Nanobody variants against the PUA domain of a probable tRNA pseudouridine synthase B

The target was the PUA domain of probable tRNA pseudouridine synthase B from Korarchaeum cryptofilum.

Target sequence: LPKIYVKDSAVASLTHGASLKVKGICSLSRGIKKGSIVALMTLKGELIAIGRALMDFDEMLSADSGVAASIERVIM

Starting nanobody, numbered sequentially rather than by an antibody scheme: EVQLVESGGGLVQPGRSLTLSCAASGFTLSEFVFGWYRQAPGKQRELVAAIFDTAINYADSVKGRFTISRDNAKNSIYLQMNSLRPEDTALYYCAAFDFTRLEDYWGQGTQVTVSS

Modelled complex:
């Protein structure tokens, strides 16, 4: 499953079901496409949530703002 | 079809240990997040521990005391609970989230009561 590692500052909002903003991304797997199921991870490697990509890999890398993924299921 | 059956609950004194087991059937490997949840009377259900691939999560209240593990040969998920406290008293549920179908599966729960 492709992984997106998020900044510590983004973790709390994601645990409440808020969407992941692109500015909250620290690193991500190659090959993400729009609609992909993704694992949203803390920098410690804990699973925050299962989400769905709203941007592809290139968009996530290059965009200055916007929603990168929505939440399908909060785990944390 | 996925079925989850918990066992191992009971009445124990504070400071003692219990191991909860969850027998799972109907699985397709690597498509699930597994977890233990608990619900105390009058409280919302809360995550205790989850396991996905190599990632393991614990609630802060149980870190260092509880350990989640998986035995793929037995299709079973375990929760080792050490140094039990009265606040751990709850109905404990095994759960699986199929991240491909976006479906949750829950066991019926096993009661853990920690009291003198």

Nothing here rests on a binding measurement; every structure and every outcome is a computed prediction.

1. Asp53→Glu, in CDR2 of the nanobody, gave a better predicted binder than the starting design. The aspartate had formed a salt bridge with target Lys3. Glutamate kept that bridge and added a hydrogen bond to the backbone of target Leu1, probably because the extra methylene let the same charge reach a little farther. This candidate became the parent sequence.

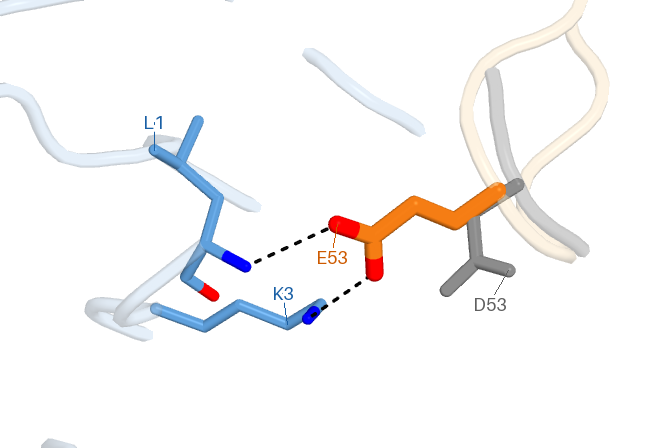
Asp53→Glu beside target Leu1 and Lys3, with the old side chain in gray, the new one in orange and target residues in blue. Dashes in these pictures mark polar contacts in a single prediction; some don't hold up in repeat predictions, and the text doesn't count them.

2. Val33→Phe in CDR1, together with Phe52→Leu in CDR2, ranked far lower than the parent sequence. Val33 had rested against target Leu47, Ile50 and Ile75, and Phe52 against target Leu1, Ala39 and Leu47, so they shared a hydrophobic surface. The candidate could not be placed reliably on the target. Crowding at position 33 and lost coverage at 52 were both plausible, but could not be separated.

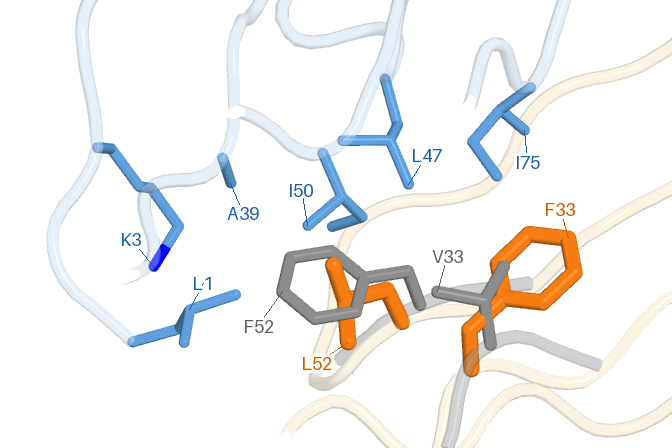
Val33→Phe and Phe52→Leu with target Leu1, Ala39, Leu47, Ile50 and Ile75.

3. Val33→Tyr, again paired with Phe52→Leu, was strongly disfavored by the calculation. No dependable binding mode emerged, so there were no new contacts to inspect. Tyrosine would have brought a large ring and a hydroxyl to the aliphatic patch where valine had sat. Moving the aromatic bulk from binder position 52 to 33 appeared to be a poor exchange with either ring.

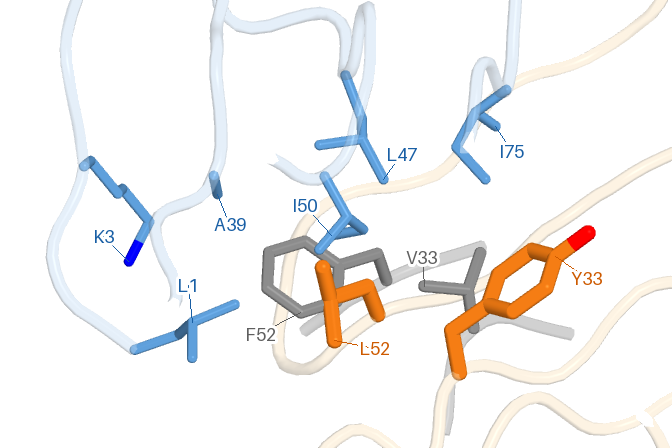
Val33→Tyr and Phe52→Leu near target Leu1, Ala39, Leu47, Ile50 and Ile75.

4. With Val33→Leu and the CDR3 mutation Asp104→Gln, the modelled interaction got much weaker. Leu33 still touched target Ile75 but lacked valine's contacts with target Leu47 and Ile50. Meanwhile, the salt bridge from Asp104 to target Arg73 gave way to a hydrogen bond from the neutral glutamine. Poorer hydrophobic fit, the missing charge or both could have been responsible.

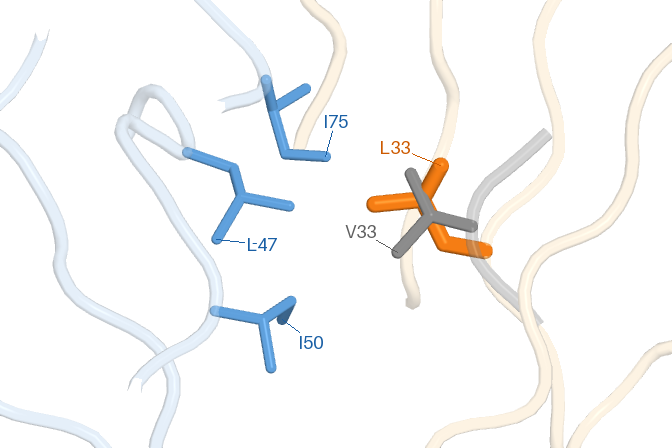
Val33→Leu with target Leu47, Ile50 and Ile75.

5. Phe52→Val on its own made a much poorer predicted binder. Where the ring had spanned target Leu1, Ala39 and Leu47, valine reached only Leu47. Contacts appeared elsewhere: binder Tyr37 hydrogen-bonded to the backbone of target Ile75, the binder's own Leu47 met target Met76, and binder Asn57 met target Glu46. These apparently did not make up for the surface that the smaller side chain left uncovered.

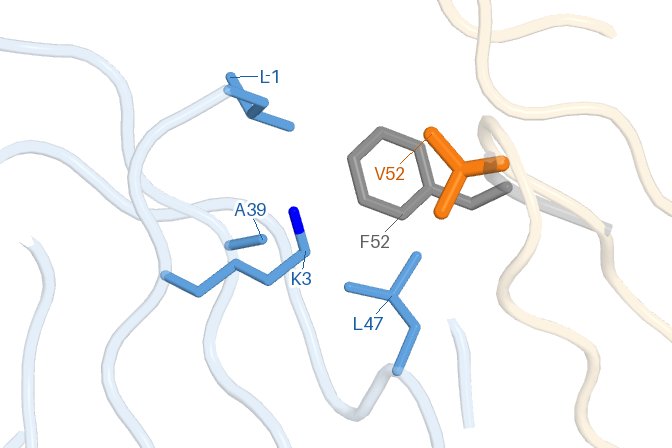
Phe52→Val alongside target Leu1, Lys3, Ala39 and Leu47.

6. Asp104→Leu was computed to be unfavorable. The aspartate had been salt-bridged to target Arg73, whereas leucine only grazed that residue. Leucine branches much as aspartate does, but offers a guanidinium group neither a countercharge nor a hydrogen-bond acceptor, so the loss of the ion pair was the likely cost.

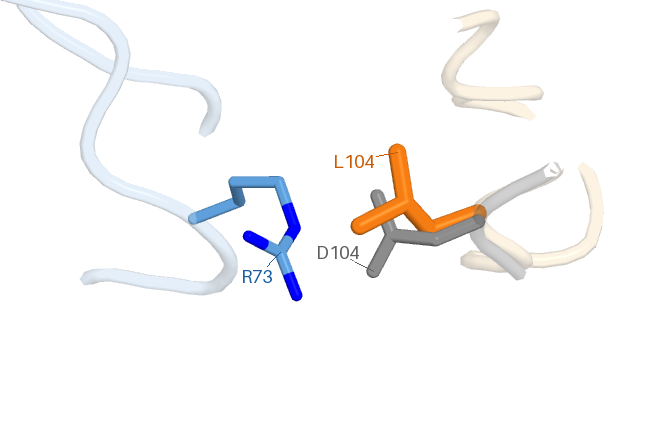
Asp104→Leu next to target Arg73.

7. Ala55→Pro, in CDR2, ranked far below the parent sequence. Alanine had only brushed target Met41, Gly45 and Leu47, and proline made no lasting contact. The effects spread further: binder Val33 lost target Ile50 and Ile75, and binder Phe52 lost target Leu1. In exchange, binder Tyr37 and Leu47 engaged target Ile75, and binder Ile56 reached target Leu47. Proline's constrained backbone may have reshaped the loop and shifted how the nanobody sat.

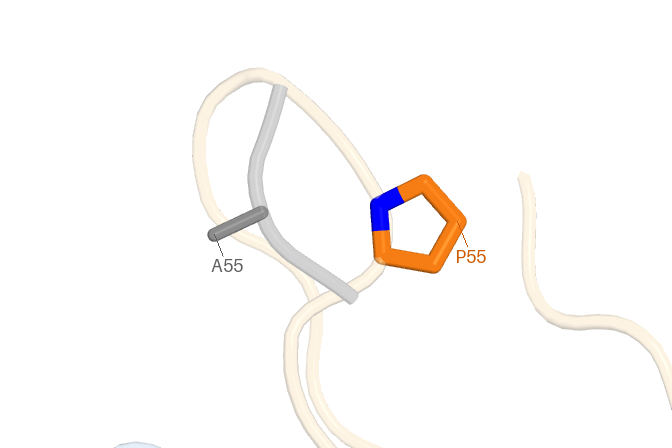
Ala55→Pro with the old binder laid onto the new pose and no target residue close enough to be drawn.

8. The calculation heavily disfavored Glu53→Arg. Glutamate had held both the side chain of target Lys3 and the backbone of target Leu1, but with arginine no trustworthy complex was obtained. Reversing the charge would have removed the salt bridge and set a cation beside the lysine, which seemed the simplest explanation.

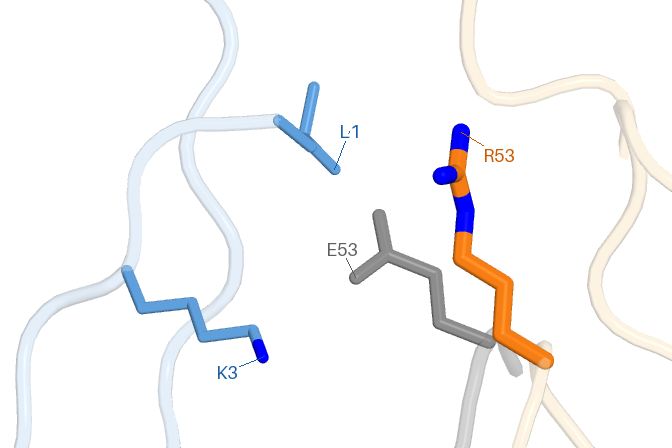
Glu53→Arg near target Leu1 and Lys3.

9. Phe52→Trp weakened the modelled interaction greatly. The indole kept phenylalanine's contacts with target Leu1, Ala39 and Leu47 and extended to target Lys3, while binder Asn57 gained contact with target Leu47. However, neighboring binder Glu53 lost its hydrogen bond to the backbone of target Leu1. The larger ring may have intruded on that polar site. Taken with the valine result, this suggested a space closely matched to phenylalanine, where touching more of the target was no advantage.

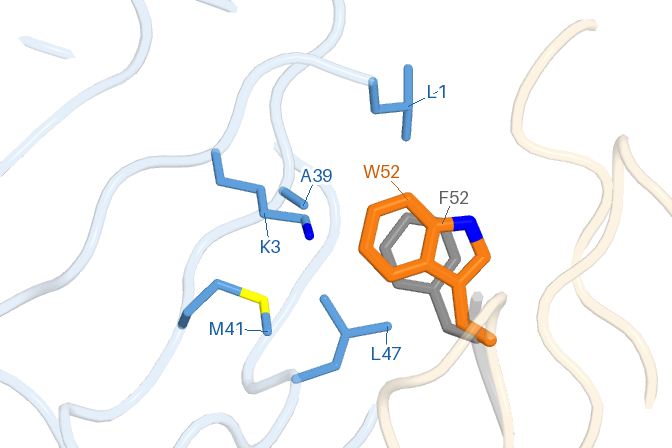
Phe52→Trp among target Leu1, Lys3, Ala39, Met41 and Leu47.

10. Leu29→Val in CDR1, combined with Phe99→Thr in CDR3, was favored by the calculation. Position 29 had no persistent contact with the target before or after, and Thr99 lay against target Leu1 and Ile50 as phenylalanine had. Binder Asn57 gained contact with target Glu46, while binder Phe52 lost target Ala39. A ring at 99 was evidently dispensable here, but the contacts did not explain the gain or assign it to either mutation. Both were carried into the parent sequence.

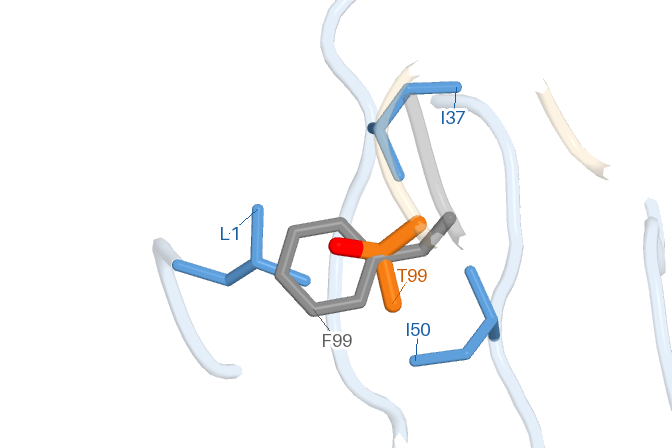
Phe99→Thr with target Leu1, Ile37 and Ile50.

11. Val33→Met produced a far poorer predicted binder than the new parent sequence. Like leucine earlier, methionine retained target Ile75 but gave up target Leu47 and Ile50. Binder Thr99 also lost target Leu1, and Asp104 no longer packed against target Arg73. This time position 33 had changed alone, which supported the idea that the patch suited compact, β-branched valine and that hydrophobicity by itself was not enough.

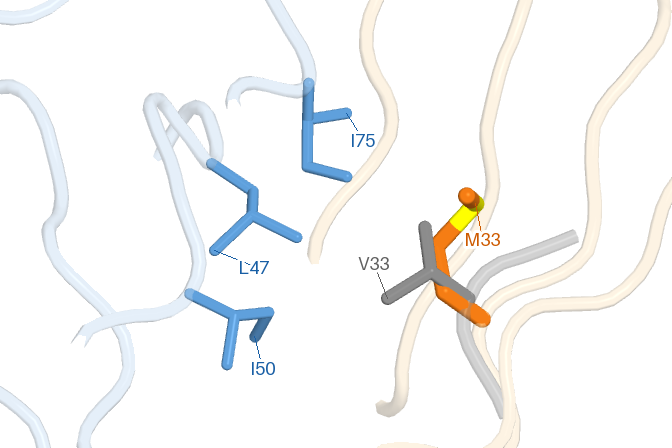
Val33→Met beside target Leu47, Ile50 and Ile75.

12. Phe97→Gln, in CDR3, was computed to be highly unfavorable. The phenyl ring had lain against target Ile50 and Arg73, and glutamine kept only the arginine. Other binder residues in the loop lost packing too: Thr99 with target Leu1, Leu102 with target Ile37, and Asp104 with target Arg73. The ring probably both covered Ile50 and braced CDR3, which a flexible polar side chain would do poorly.

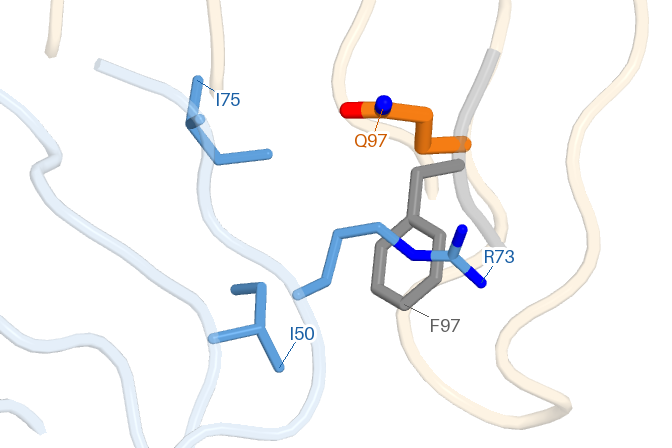
Phe97→Gln with target Ile50, Arg73 and Ile75.

13. The candidate carrying Phe34→Met in CDR1 and Phe52→Leu ranked lower than the parent sequence. Neither residue at 34 engaged the target consistently. Leu52 kept target Leu47 but lost target Leu1, and a salt bridge appeared between binder Lys63 and target Glu46. Shorter reach at 52 was a plausible cause, although an indirect effect of Met34 could not be excluded. The penalty was milder than in candidates 2 and 3, hinting that their aromatic residues at 33 had added to the damage.

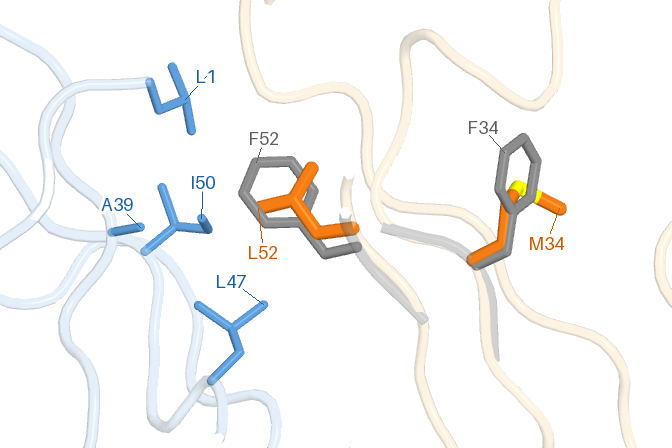
Phe34→Met and Phe52→Leu with target Leu1, Ala39, Leu47 and Ile50.

14. Phe97→Val together with Leu102→Trp was strongly disfavored. In the parent sequence, Phe97 had covered target Ile50 and Arg73, and Leu102 had leaned on target Ile37 and Glu72. The candidate's position on the target was too uncertain to read contacts from. Shrinking one CDR3 side chain while enlarging another may have spoiled the loop's fit, but the share of each remained unknown.

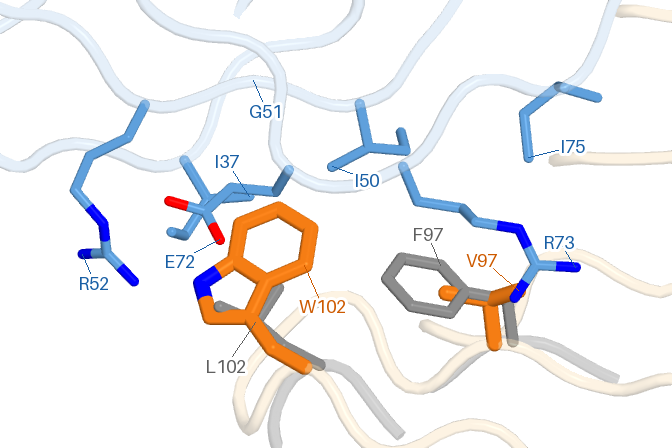
Phe97→Val and Leu102→Trp near target Ile37, Ile50, Arg52, Glu72 and Arg73.

15. With Ala55→Ile, the modelled interaction got stronger. Alanine had made only glancing contact with target Met41, Gly45 and Leu47, whereas isoleucine settled against Met41, and binder Asn57 gained packing with target Leu47. The larger aliphatic group probably filled unused space beside the methionine without the backbone restriction that proline had imposed. Ile55 joined the parent sequence.

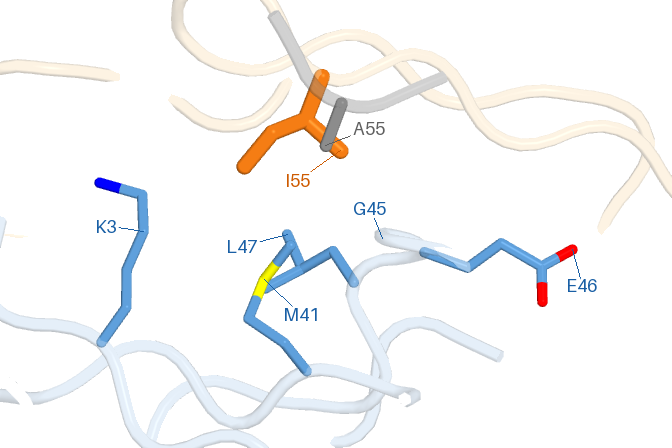
Ala55→Ile alongside target Met41, Gly45, Glu46 and Leu47.

16. Asn57→Pro, in CDR2, was a much poorer predicted binder. Asparagine had lain against target Glu46 and Leu47 and hydrogen-bonded to the backbone of the latter. Proline was left with only a faint contact to that leucine. It has no polar side chain and no backbone NH, so the missing hydrogen bond was a likely cause, perhaps compounded by strain in the binder's backbone.

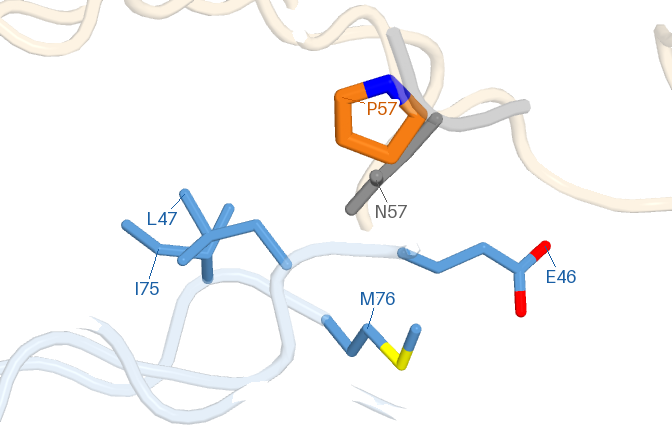
Asn57→Pro with target Glu46, Leu47, Ile75 and Met76.

17. Asn57→Lys plus Phe97→Ile ranked far lower than the parent sequence. No credible arrangement of the complex was found, so there was no evidence that lysine could pair with nearby target Glu46. The candidate lacked both the amide that had bonded to the backbone of target Leu47 and the ring that had covered target Ile50 and Arg73. Each position had been sensitive when changed alone, and either could have contributed here.

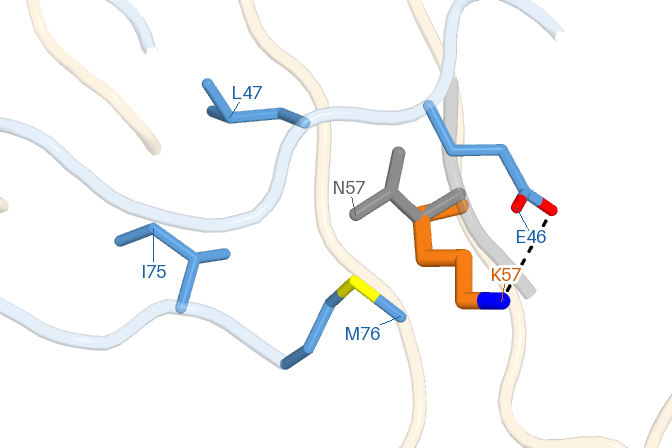
Asn57→Lys near target Glu46, Leu47, Ile75 and Met76.

18. Glu53→Ile was computed to be unfavorable. The salt bridge to target Lys3 and the hydrogen bond to the backbone of target Leu1 both disappeared, and isoleucine found no stable contact in their place. The penalty was smaller than arginine's had been in an earlier parent sequence, consistent with removal of the charge costing less than its reversal.

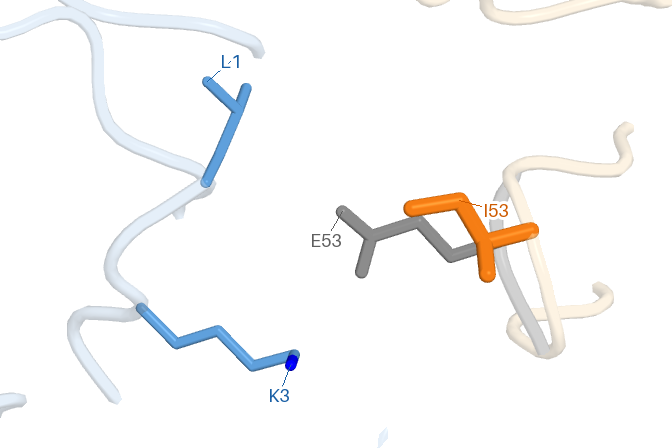
Glu53→Ile beside target Leu1 and Lys3.

The best design overall was candidate 15, which carried Leu29→Val, Asp53→Glu, Ala55→Ile and Phe99→Thr. It ranked far higher than the starting nanobody, and its interface was predicted with confidence.

Its sequence: EVQLVESGGGLVQPGRSLTLSCAASGFTVSEFVFGWYRQAPGKQRELVAAIFETIINYADSVKGRFTISRDNAKNSIYLQMNSLRPEDTALYYCAAFDTTRLEDYWGQGTQVTVSS

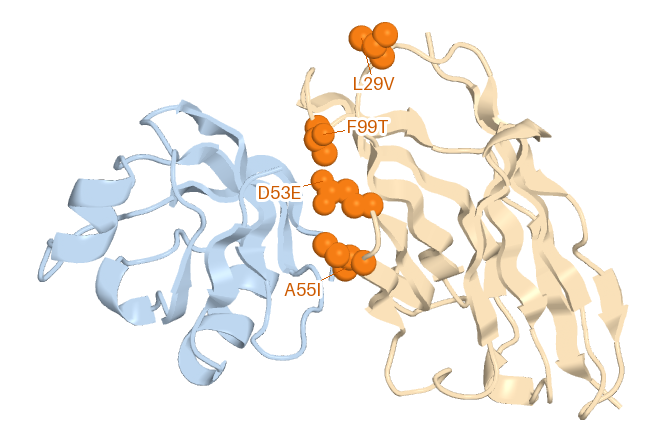
The whole final complex, with the target in pale blue, the binder in pale orange and the side chains that differ from the start as orange spheres.

The predictions favored a binder that covered the target's hydrophobic surface around Leu47, Ile50 and Ile75 with side chains of closely matched size. That meant compact valine at binder position 33, phenylalanine at 52 spanning target Leu1 and Leu47, and phenylalanine at 97 across target Ile50 and Arg73. Isoleucine at 55 extended the packing to target Met41. In CDR3, threonine at 99 sufficed against target Leu1 and Ile50, and leucine at 102 met target Ile37 and Glu72, though neither position was varied alone.

Around this core, the calculation preferred glutamate at binder position 53 for target Lys3 and the Leu1 backbone, aspartate at 104 for target Arg73, and asparagine at 57 for the backbone of target Leu47. The nanobody's framework also took part in the final model, through positions that were never mutated: Tyr37 hydrogen-bonded to the backbone of target Ile75, Leu47 touched target Met76, and Lys63 paired with target Glu46. The changes predicted to be worth avoiding in the binder were larger side chains at 33, either smaller or larger ones at 52, loss of the ring at 97, loss of the negative charge at 53 or 104, and proline at 55 or 57.